The target is a SIS domain-containing protein from Thermoplasmatota archaeon, and the binder is a small three-helix protein.

Target sequence: MLVDSVEHILDSIEYSFENLNCESIEETVEILTASNNIFVYGSGRSGLVGRTFAMRLMQLGLDSFFIGETITPAVKPGNCVFFVSKTGETQTAIQAAEIVKSRVNESNIIVLTASPESTLAGLGDVVIFLEGFGSEKNKKLAPLGTLFEDTAMIFLDGLIAVLMDELGEYEEDMKVRHPILI

Starting binder sequence: GEAERRRFLDELRELAVRFGRAVGDPERARAILHEYRKARYAARKQLGPDFPPDLEARMRGILDEMAEAKRRQ

A model of the two together, with the target as the first chain:
């Protein structure tokens, strides 16, 4: 069971990565490196994935925040808002995206999702589509959003490696921004 | 037009020169790189995604030089 579950998850990740759209990834890297502030949001386990991403962005020296944290500045023009949502139907994400779109001209909305035709994806300036989860029904091996969330986690870690190279930031640079007292 | 394209590219080239001069000062170099990335994205939105290959190669060379300088420290 454990090995079968791990193999199922890894196979799903491999499939998703074979089908990535390079153009949306390239534009995502351009937006992230050009933005003043980067705001990340997701709900539940997608929110936990988003938080890990926001932490790595901060370690890269980017001004990153998770929406709903105590010290989160206002979104302003030239900022990026990055959503993680399997379904693209997370109501709090949709509400945030609508507010940004109506009130903050020239902001960039990026949506990482399994559902490119979703409400949230329709609000995105760039949509990163991770596919391969909708037709898989083996909930004994990977329940709920597990396949998407694990794929998103590994995708975002890979994106950090690209950003390290684009910014000339390496492990030692990132270490300096890690609190030494915690 | 051509004058607008030239203006965007001249700005990017100036920022690349400043970035190369700053490789010994990591905080300054990072700030200039950020200004370069902002200007490049604005130029992409106005002119499209295709930039002179020599500009891209220059920026890669400066990033590689910065990485090598860090390793010597």
């Amino acid at each position: 069971m454990l090995v079968d579950s791990v193999e199922h998850i890894l196979d799903s990740i491999e499939y998703s990565f074979e089908n990535l759209n390079c153009e949306s990834i390239e534009e995502t890297v351009e937006i992230l490196t050009a933005s003043n502030n980067i705001f990340v949001y997701g709900s539940g386990r997608s929110g936990l994935v988003g938080r890990t991403f926001a932490m790595r962005l901060m370690q890269l020296g980017l001004d990153s925040f998770f929406i709903g944290e105590t010290i989160t500045p206002a979104v302003k023009p030239g900022n990026c808002v990055f959503f993680v949502s399997k379904t693209g139907e997370t109501q709090t994400a949709i509400q945030a995206a609508e507010i940004v779109k109506s009130r903050v001209n020239e902001s960039n909305i990026i949506v990482l999702t399994a559902s490119p035709e979703s409400t949230l994806a329709g609000l995105g300036d760039v949509v990163i589509f991770l596919e391969g989860f909708g037709s898989e029904k083996n909930k004994k091996l990977a329940p709920l959003g597990t396949l998407f969330e694990d794929t998103a986690m590994i995708f975002l870690d890979g994106l950090i490696a690209v950003l390290m190279d684009e910014l000339g930031e390496y492990e030692e640079d990132m270490k300096v921004r890690h609190p030494i007292l915690i | 037009g051509e004058a607008e394209r030239r203006r965007f590219l001249d700005e990017l080239r100036e920022l690349a020169v400043r970035f190369g001069r700053a490789v010994g000062d990591p905080e300054r170099a990072r700030a200039i790189l950020h200004e370069y990335r902002k200007a490049r994205y604005a130029a992409r939105k106005q002119l499209g995604p295709d930039f002179p290959p020599d500009l891209e190669a220059r920026m890669r060379g400066i990033l590689d030089e910065m990485a090598e300088a860090k390793r010597r420290q």

Every structure and every gain or loss in binding described here was computed by a model judging predicted interfaces; nothing was measured in a laboratory.

The first candidate carried the mutation E to R at position 56, in the binder's third helix. In the starting design, which was the first incumbent, E56 held no lasting contact with the target. The mutation reversed the charge at this position, from negative to positive. The candidate was far inferior by the score, and the incumbent stayed. The model could not settle on a convincing arrangement of the two proteins, so there were no reliable new contacts to read, and the cause remains open.

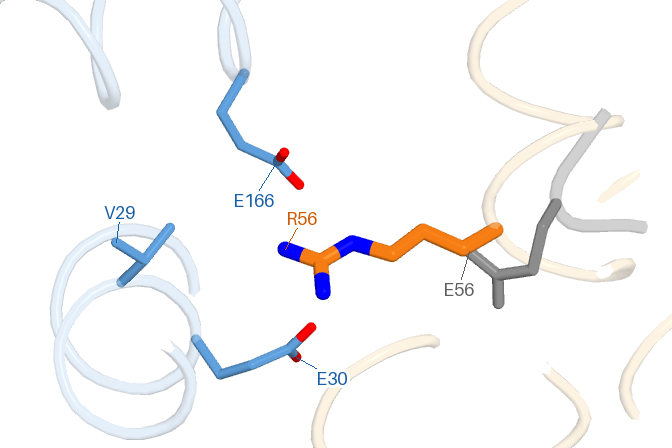
E to R at position 56 of the binder, with the old side chain in gray, the new one in orange and the target's V29, E30 and E166 in blue. These views use one predicted model apiece and draw its polar contacts as dashes; the text goes by what most predictions agree on, which may be fewer bonds.

Next came A to L at position 67, also in the third helix. The small side chain of A67 packed against the target's Y170. Leucine is just as greasy but considerably larger. This candidate was predicted to diminish binding severely, and the incumbent was kept. L67 lost Y170 and only grazed the target's G168. Elsewhere, the binder's R30 no longer packed on the target's G61 and L167, and L33 lost its own packing on L167, while Y41 gained contact with N108. A plausible reading is that the extra bulk did not fit and disturbed the neighboring helix's grip.

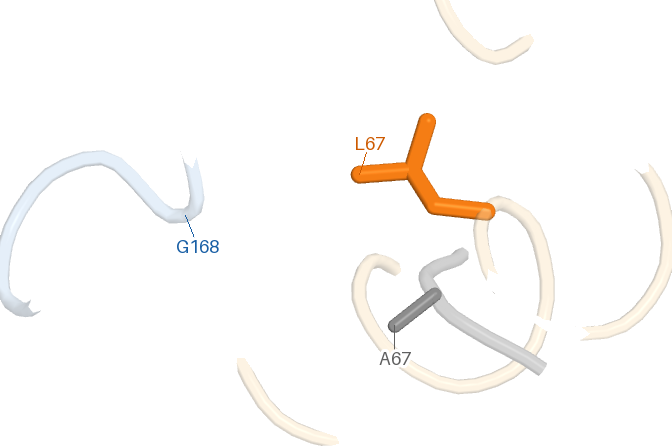
A to L at position 67 of the binder, with the old binder laid onto the new pose and the target's G168 shown.

The third candidate had R to H at position 37, in the middle of the second helix. R37 packed on the target's T33 and A34, formed a salt bridge with E166 and also hydrogen-bonded to that residue's backbone. Histidine is shorter and, at neutral pH, mostly uncharged. By the score this candidate was far superior, and it became the new incumbent. On paper, H37 did less than its predecessor: it kept T33 but gave up A34 and both links to E166. The binder's Y41 added packing on the target's E27, yet that seems a small return for what was lost. The listed contacts do not explain the size of the gain.

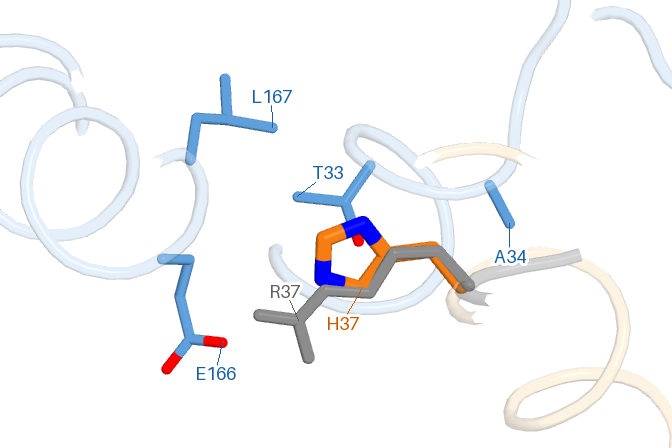
R to H at position 37 of the binder, with the target's T33, A34, E166 and L167 shown.

With H37 in place, the following candidate changed H to Q at position 34, one helical turn earlier. H34 sat against the target's T33 to N36 stretch, hydrogen-bonding to the backbone of T33 and to N36 while packing on A34 and S35. Glutamine is polar and can also hydrogen-bond, but it lacks the aromatic ring. The candidate was inferior by the score, so the incumbent remained. Q34 made no lasting contact with the target. H37 picked up a hydrogen bond to the backbone of E166 and K38 one to N36, but Y41 lost its packing on E27. Glutamine's polarity was apparently no substitute for the ring.

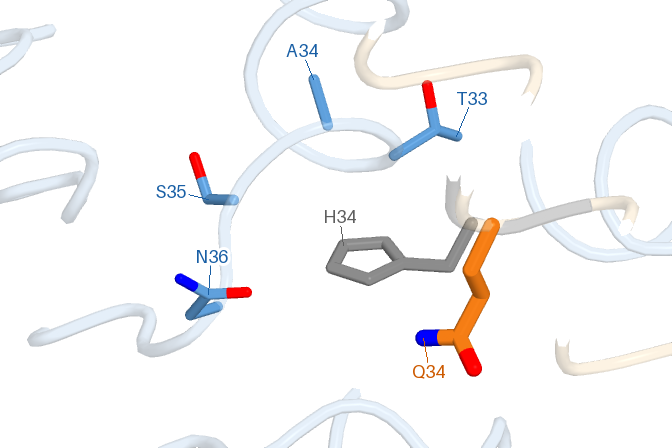
H to Q at position 34 of the binder, with the target's T33, A34, S35 and N36 shown.

Another candidate placed P at position 60 in the third helix, where R60 had formed a salt bridge with the target's D165. This mutation removed a positive charge and introduced a residue that fits poorly inside helices. Predicted binding fell sharply, and the incumbent was retained. P60 touched nothing steadily. K70 gained a salt bridge with the target's E169, while Y41 again lost its packing on E27. The missing charge and a strained helix are both likely contributors, and this result cannot separate them.

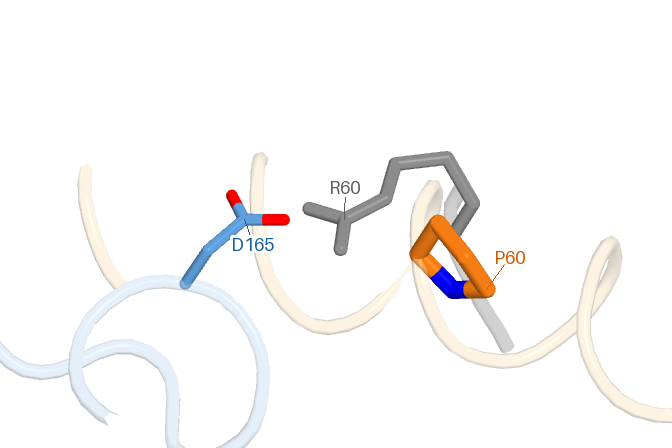
R to P at position 60 of the binder, with the target's D165 shown.

R to H at position 30 came next, near the start of the second helix. R30 was a busy residue: it hydrogen-bonded to the backbone of the target's L60 and G61, packed on G61 and L167, and formed a salt bridge with E169, despite lying close to the like-charged R177. The candidate proved far inferior by the score and was set aside. H30 kept its hold on G61 but lost L60, L167 and the salt bridge with E169. The binder's H37 and R60 gained contacts with the target's E166, while H34 and Y41 each lost some of theirs. Histidine was probably too short, and too weakly charged, to do arginine's work here.

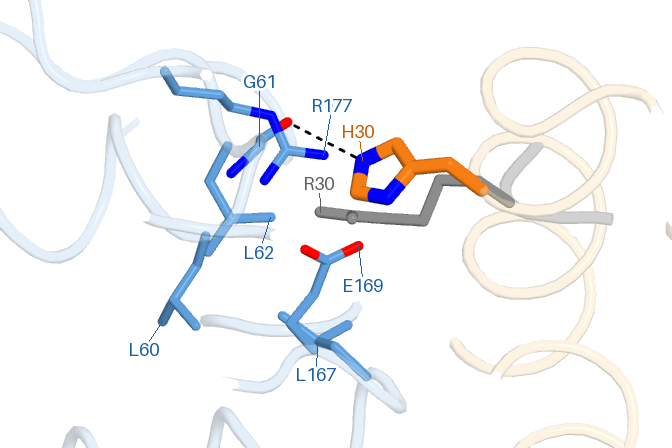
R to H at position 30 of the binder, with the target's L60, G61, L62, L167, E169 and R177 shown.

The next candidate put Q in place of L at position 63, in the third helix. L63 lay at the edge of the contact zone, brushing the target's D165, E166, L167 and G168. Here the mutation exchanged a greasy side chain for a polar one of similar size. The model predicted much weaker binding, and the incumbent held its place. Q63 did gain a hydrogen bond to the backbone of D165, and H37 and K38 formed new hydrogen bonds too. Against that, R30 no longer packed on the target's G61, and Y41 lost both its hydrogen bond to E27 and its packing there. One new polar contact evidently did not make up for losing the greasy side chain.

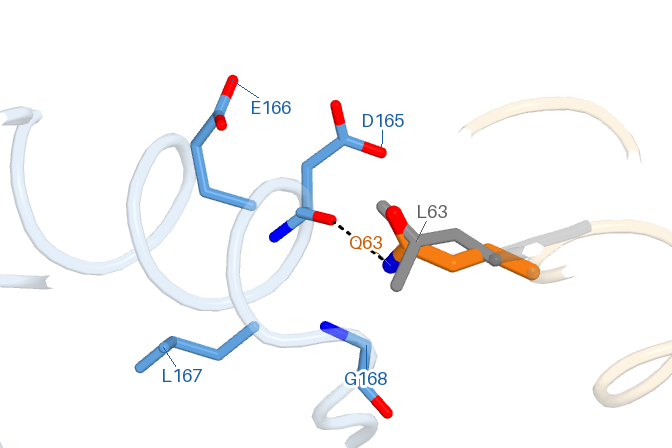
L to Q at position 63 of the binder, with the target's D165, E166, L167 and G168 shown.

Position 34 was then changed again, this time from H to E. The residue being replaced was the same H34, seated against the target's T33, A34, S35 and N36, and the newcomer brought a negative charge. This candidate was far inferior by the score, and the incumbent survived. The whole binder shifted in the predicted complex, leaving E34 only skimming the target's G61. R40 lost its salt bridge with E30, Y41 its hydrogen bond to E27, and R44 its packing on E27. With so many acidic residues on this face of the target, an added negative charge was probably unwelcome.

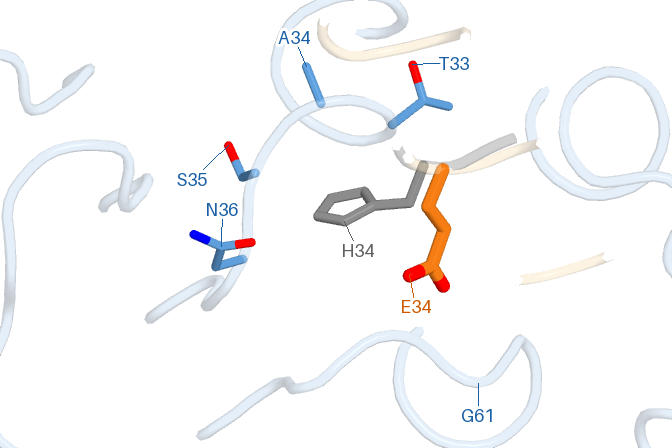
H to E at position 34 of the binder, with the target's T33, A34, S35, N36 and G61 shown.

A candidate with Y to M at position 41 followed. Y41, in the second helix, hydrogen-bonded to the target's E27 and N108 and packed on E27, E30, I31 and A34. Methionine is flexible and greasy, but has neither a hydroxyl group nor an aromatic ring. The mutation was predicted to diminish binding, and the incumbent stayed. M41 still packed on E30, I31 and A34, but both hydrogen bonds and the contact with E27 were gone. Nearby, R44 also lost its packing on E27. The likely lesson is that this spot uses tyrosine's polar end as well as its bulk.

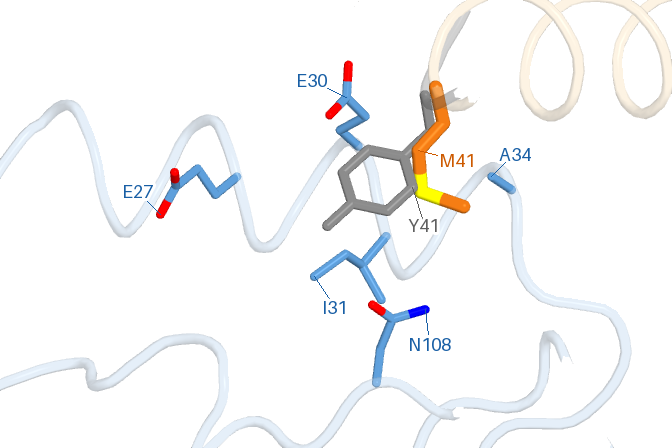
Y to M at position 41 of the binder, with the target's E27, E30, I31, A34 and N108 shown.

E to R at position 56 then appeared a second time, now in a binder carrying H37 rather than R37. As before, E56 itself had no lasting contact with the target. This time the candidate was superior by the score and became the new incumbent. R56 formed salt bridges with the target's E23 and E26 and packed on E26. H34 adjusted as well, now hydrogen-bonding to the backbone of A34 and S35 and packing on N36. A positive side chain facing two acidic ones is a reasonable source of the gain. Why the same mutation failed earlier is unclear, though the residue at position 37 was the only difference between the two backgrounds.

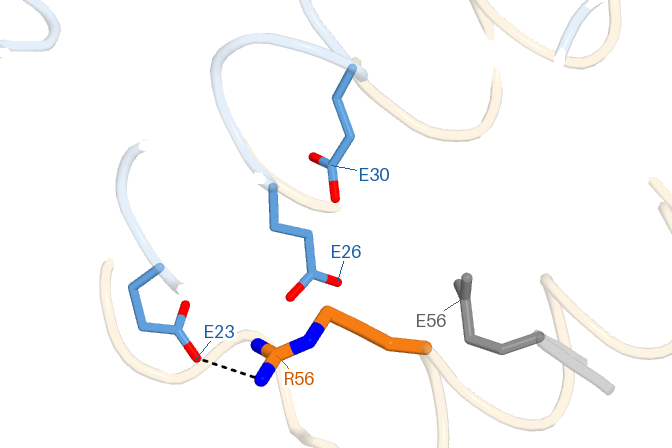
E to R at position 56 of the binder, with the old binder laid onto the new pose and the target's E23, E26 and E30 shown.

The candidate after that had D to S at position 54, close to the start of the third helix. D54 did not touch the target steadily, and the mutation removed its negative charge. It was inferior by the score, so the incumbent was unchanged. S54 made no lasting contact either. H34 returned to its earlier hydrogen bonds with the backbone of T33 and with N36, and R60 gained one to the backbone of D165. These rearrangements do not account for the loss.

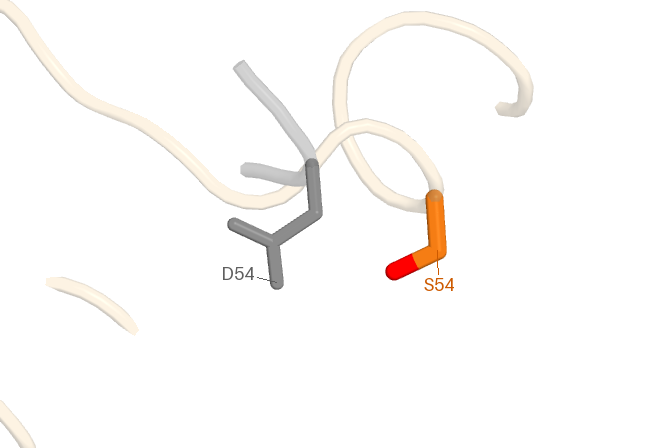
D to S at position 54 of the binder, with the old binder laid onto the new pose and no target residue close enough to be drawn.

Position 63 was revisited with L to R. In the current incumbent, L63 merely brushed the target's E166; arginine would be longer and positively charged. The candidate was predicted to diminish binding, and it was not carried forward. R63 nonetheless looked well connected, hydrogen-bonding to the backbone of D165 and E166 and packing on E166. At the same time, R60 gave up its salt bridges with D165 and E166 and paired with E26 instead. Perhaps the new arginine displaced its like-charged neighbor, so that one set of contacts was bought with another.

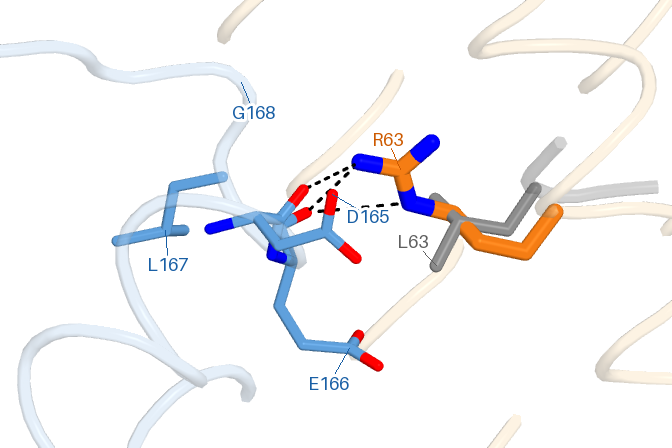
L to R at position 63 of the binder, with the target's D165, E166, L167 and G168 shown.

A further candidate changed F to Y at position 8, in the first helix. F8 was not in steady contact with the target, and the mutation amounted to adding a hydroxyl group to the ring. The score was essentially unchanged, and the incumbent was kept. Y8 did not reach the target either, which fits the lack of effect.

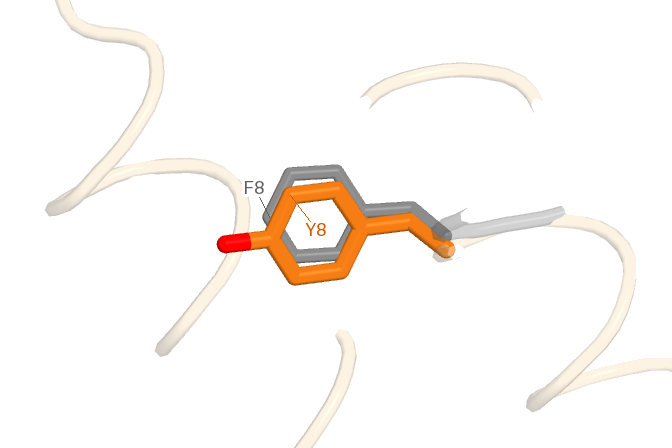
F to Y at position 8 of the binder, with no target residue close enough to be drawn.

Position 60 came up again, now as R to K. R60 formed salt bridges with the target's D165 and E166, and lysine would preserve the positive charge. Predicted binding was about level with the incumbent's, which therefore stayed. K60 kept the salt bridge with D165 but not the one with E166. It seems that a positive charge near D165 matters more here than arginine in particular.

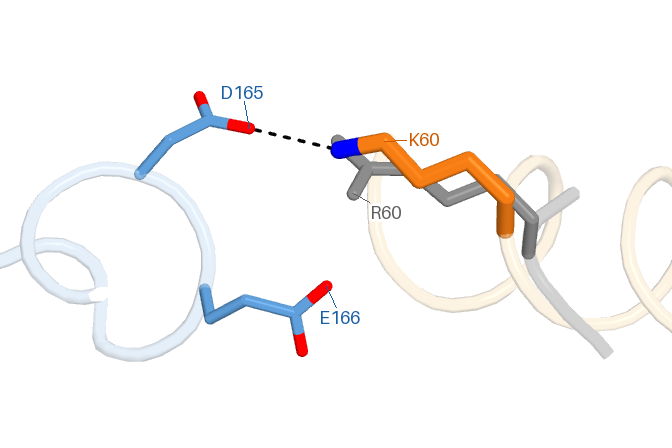
R to K at position 60 of the binder, with the target's D165 and E166 shown.

In the next candidate, L became W at position 33, in the second helix. L33 packed on the target's L167, a greasy side chain against another. Tryptophan is also largely greasy but much bulkier. The candidate was far inferior by the score and was dropped. W33 actually gained contacts, packing on L167 and G168 and hydrogen-bonding to the backbone of E166. Around it, however, H37 exchanged its hydrogen bond with E166 for one with T33, and R44 lost its salt bridge with E27. The larger ring system probably forced its surroundings to adjust at a cost.

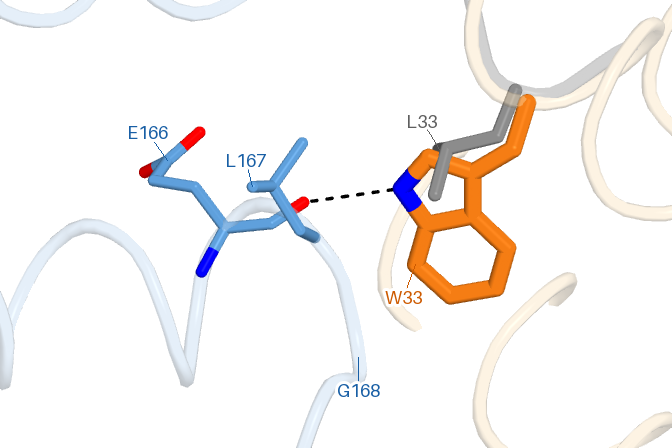
L to W at position 33 of the binder, with the target's E166, L167 and G168 shown.

Then R56, the arginine with salt bridges to the target's E23 and E26, was changed to D. This turned a positive side chain into a negative one. Predicted binding dropped heavily, and the incumbent kept R56. D56 had no steady contact with the target. K70 gained a salt bridge with D173 and A67 packed on Y170, but H37 lost its hydrogen bond to E166, R40 lost one to T33, and Y41 no longer packed on N108. Loss of attraction to the two glutamates, perhaps with some repulsion added, is the simplest explanation.

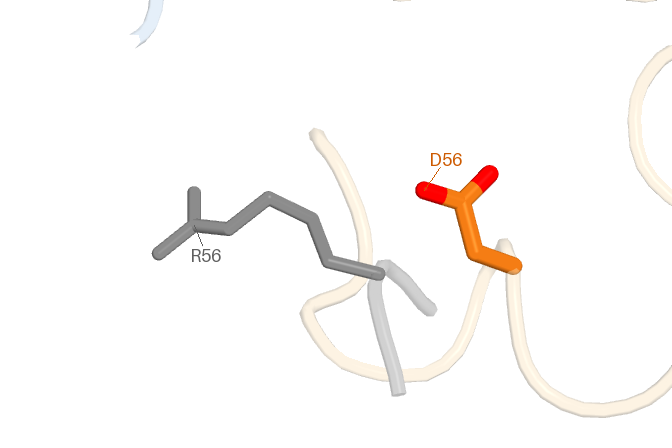
R to D at position 56 of the binder, with the old binder laid onto the new pose and no target residue close enough to be drawn.

The last candidate had P to S at position 52, in the loop joining the second and third helices. P52 made no steady contact with the target. Serine is smaller, polar and less rigid in its backbone. The candidate was superior by the score and became the incumbent. S52 did not touch the target either, but its neighbor F51 now packed on the target's E30. A more flexible loop may have allowed that, though one added contact is thin evidence.

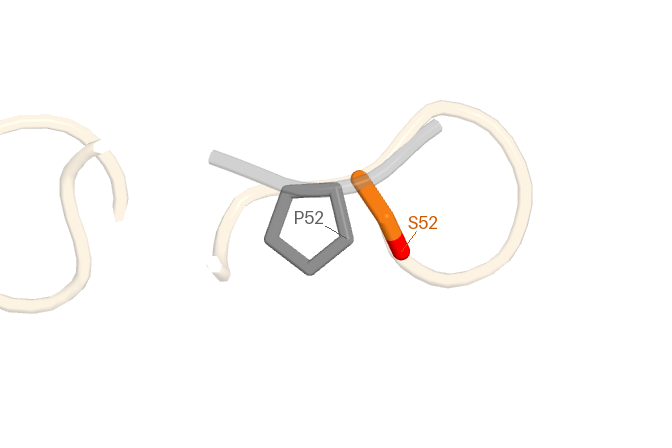
P to S at position 52 of the binder, with no target residue close enough to be drawn.

That made the best design overall the one carrying H37, R56 and S52, predicted to bind far better than the starting binder.

Final binder sequence: GEAERRRFLDELRELAVRFGRAVGDPERARAILHEYHKARYAARKQLGPDFSPDLRARMRGILDEMAEAKRRQ

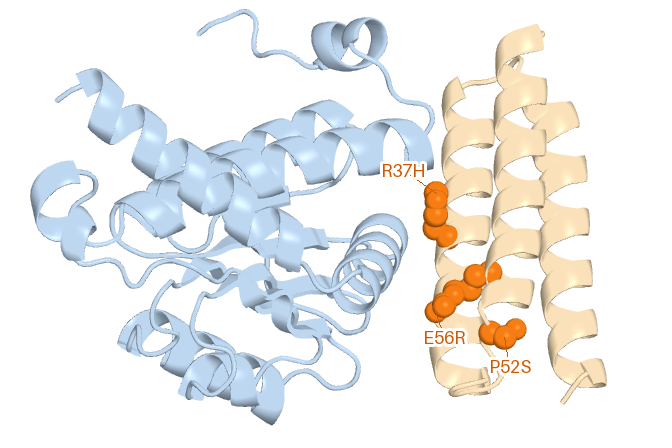
The whole final complex, with the target in pale blue, the binder in pale orange and the side chains that differ from the start as orange spheres.

Taken together, the predictions favor a binder that brings positive charge to the target's acidic patches. One patch is the helix containing E23, E26, E27 and E30. There R56 is supported by the heavy loss when it became aspartate, although arginine helped only once H37 was present. R44 and R40 also form salt bridges with acidic target residues in the final model, but neither was varied. The other patch surrounds D165, E166 and E169. Position 60 tolerated lysine as well as arginine but not proline, while at position 30 histidine was a poor replacement for arginine.

Between these patches, the binder needs side chains of particular shapes. Position 34 favored histidine against the target's T33 to N36 stretch, with glutamine worse and glutamate worse still. Position 41 favored tyrosine, which combines packing with hydrogen bonds to E27 and N108. Leucine was preferred at position 33, against the target's L167, and at position 63, where neither glutamine nor arginine paid off despite gaining hydrogen bonds. Histidine at position 37 brought a large predicted gain that its contacts do not explain.

The predictions advise against adding negative charge at positions 34 and 56, and against extra bulk at positions 33 and 67, though leucine at 67 was tried only in the starting background. They also caution against judging a mutation by its new contacts alone, since several candidates gained some and still scored worse. Residues away from the target deserve attention too: serine helped at position 52 and hurt at position 54, while tyrosine at position 8 changed little.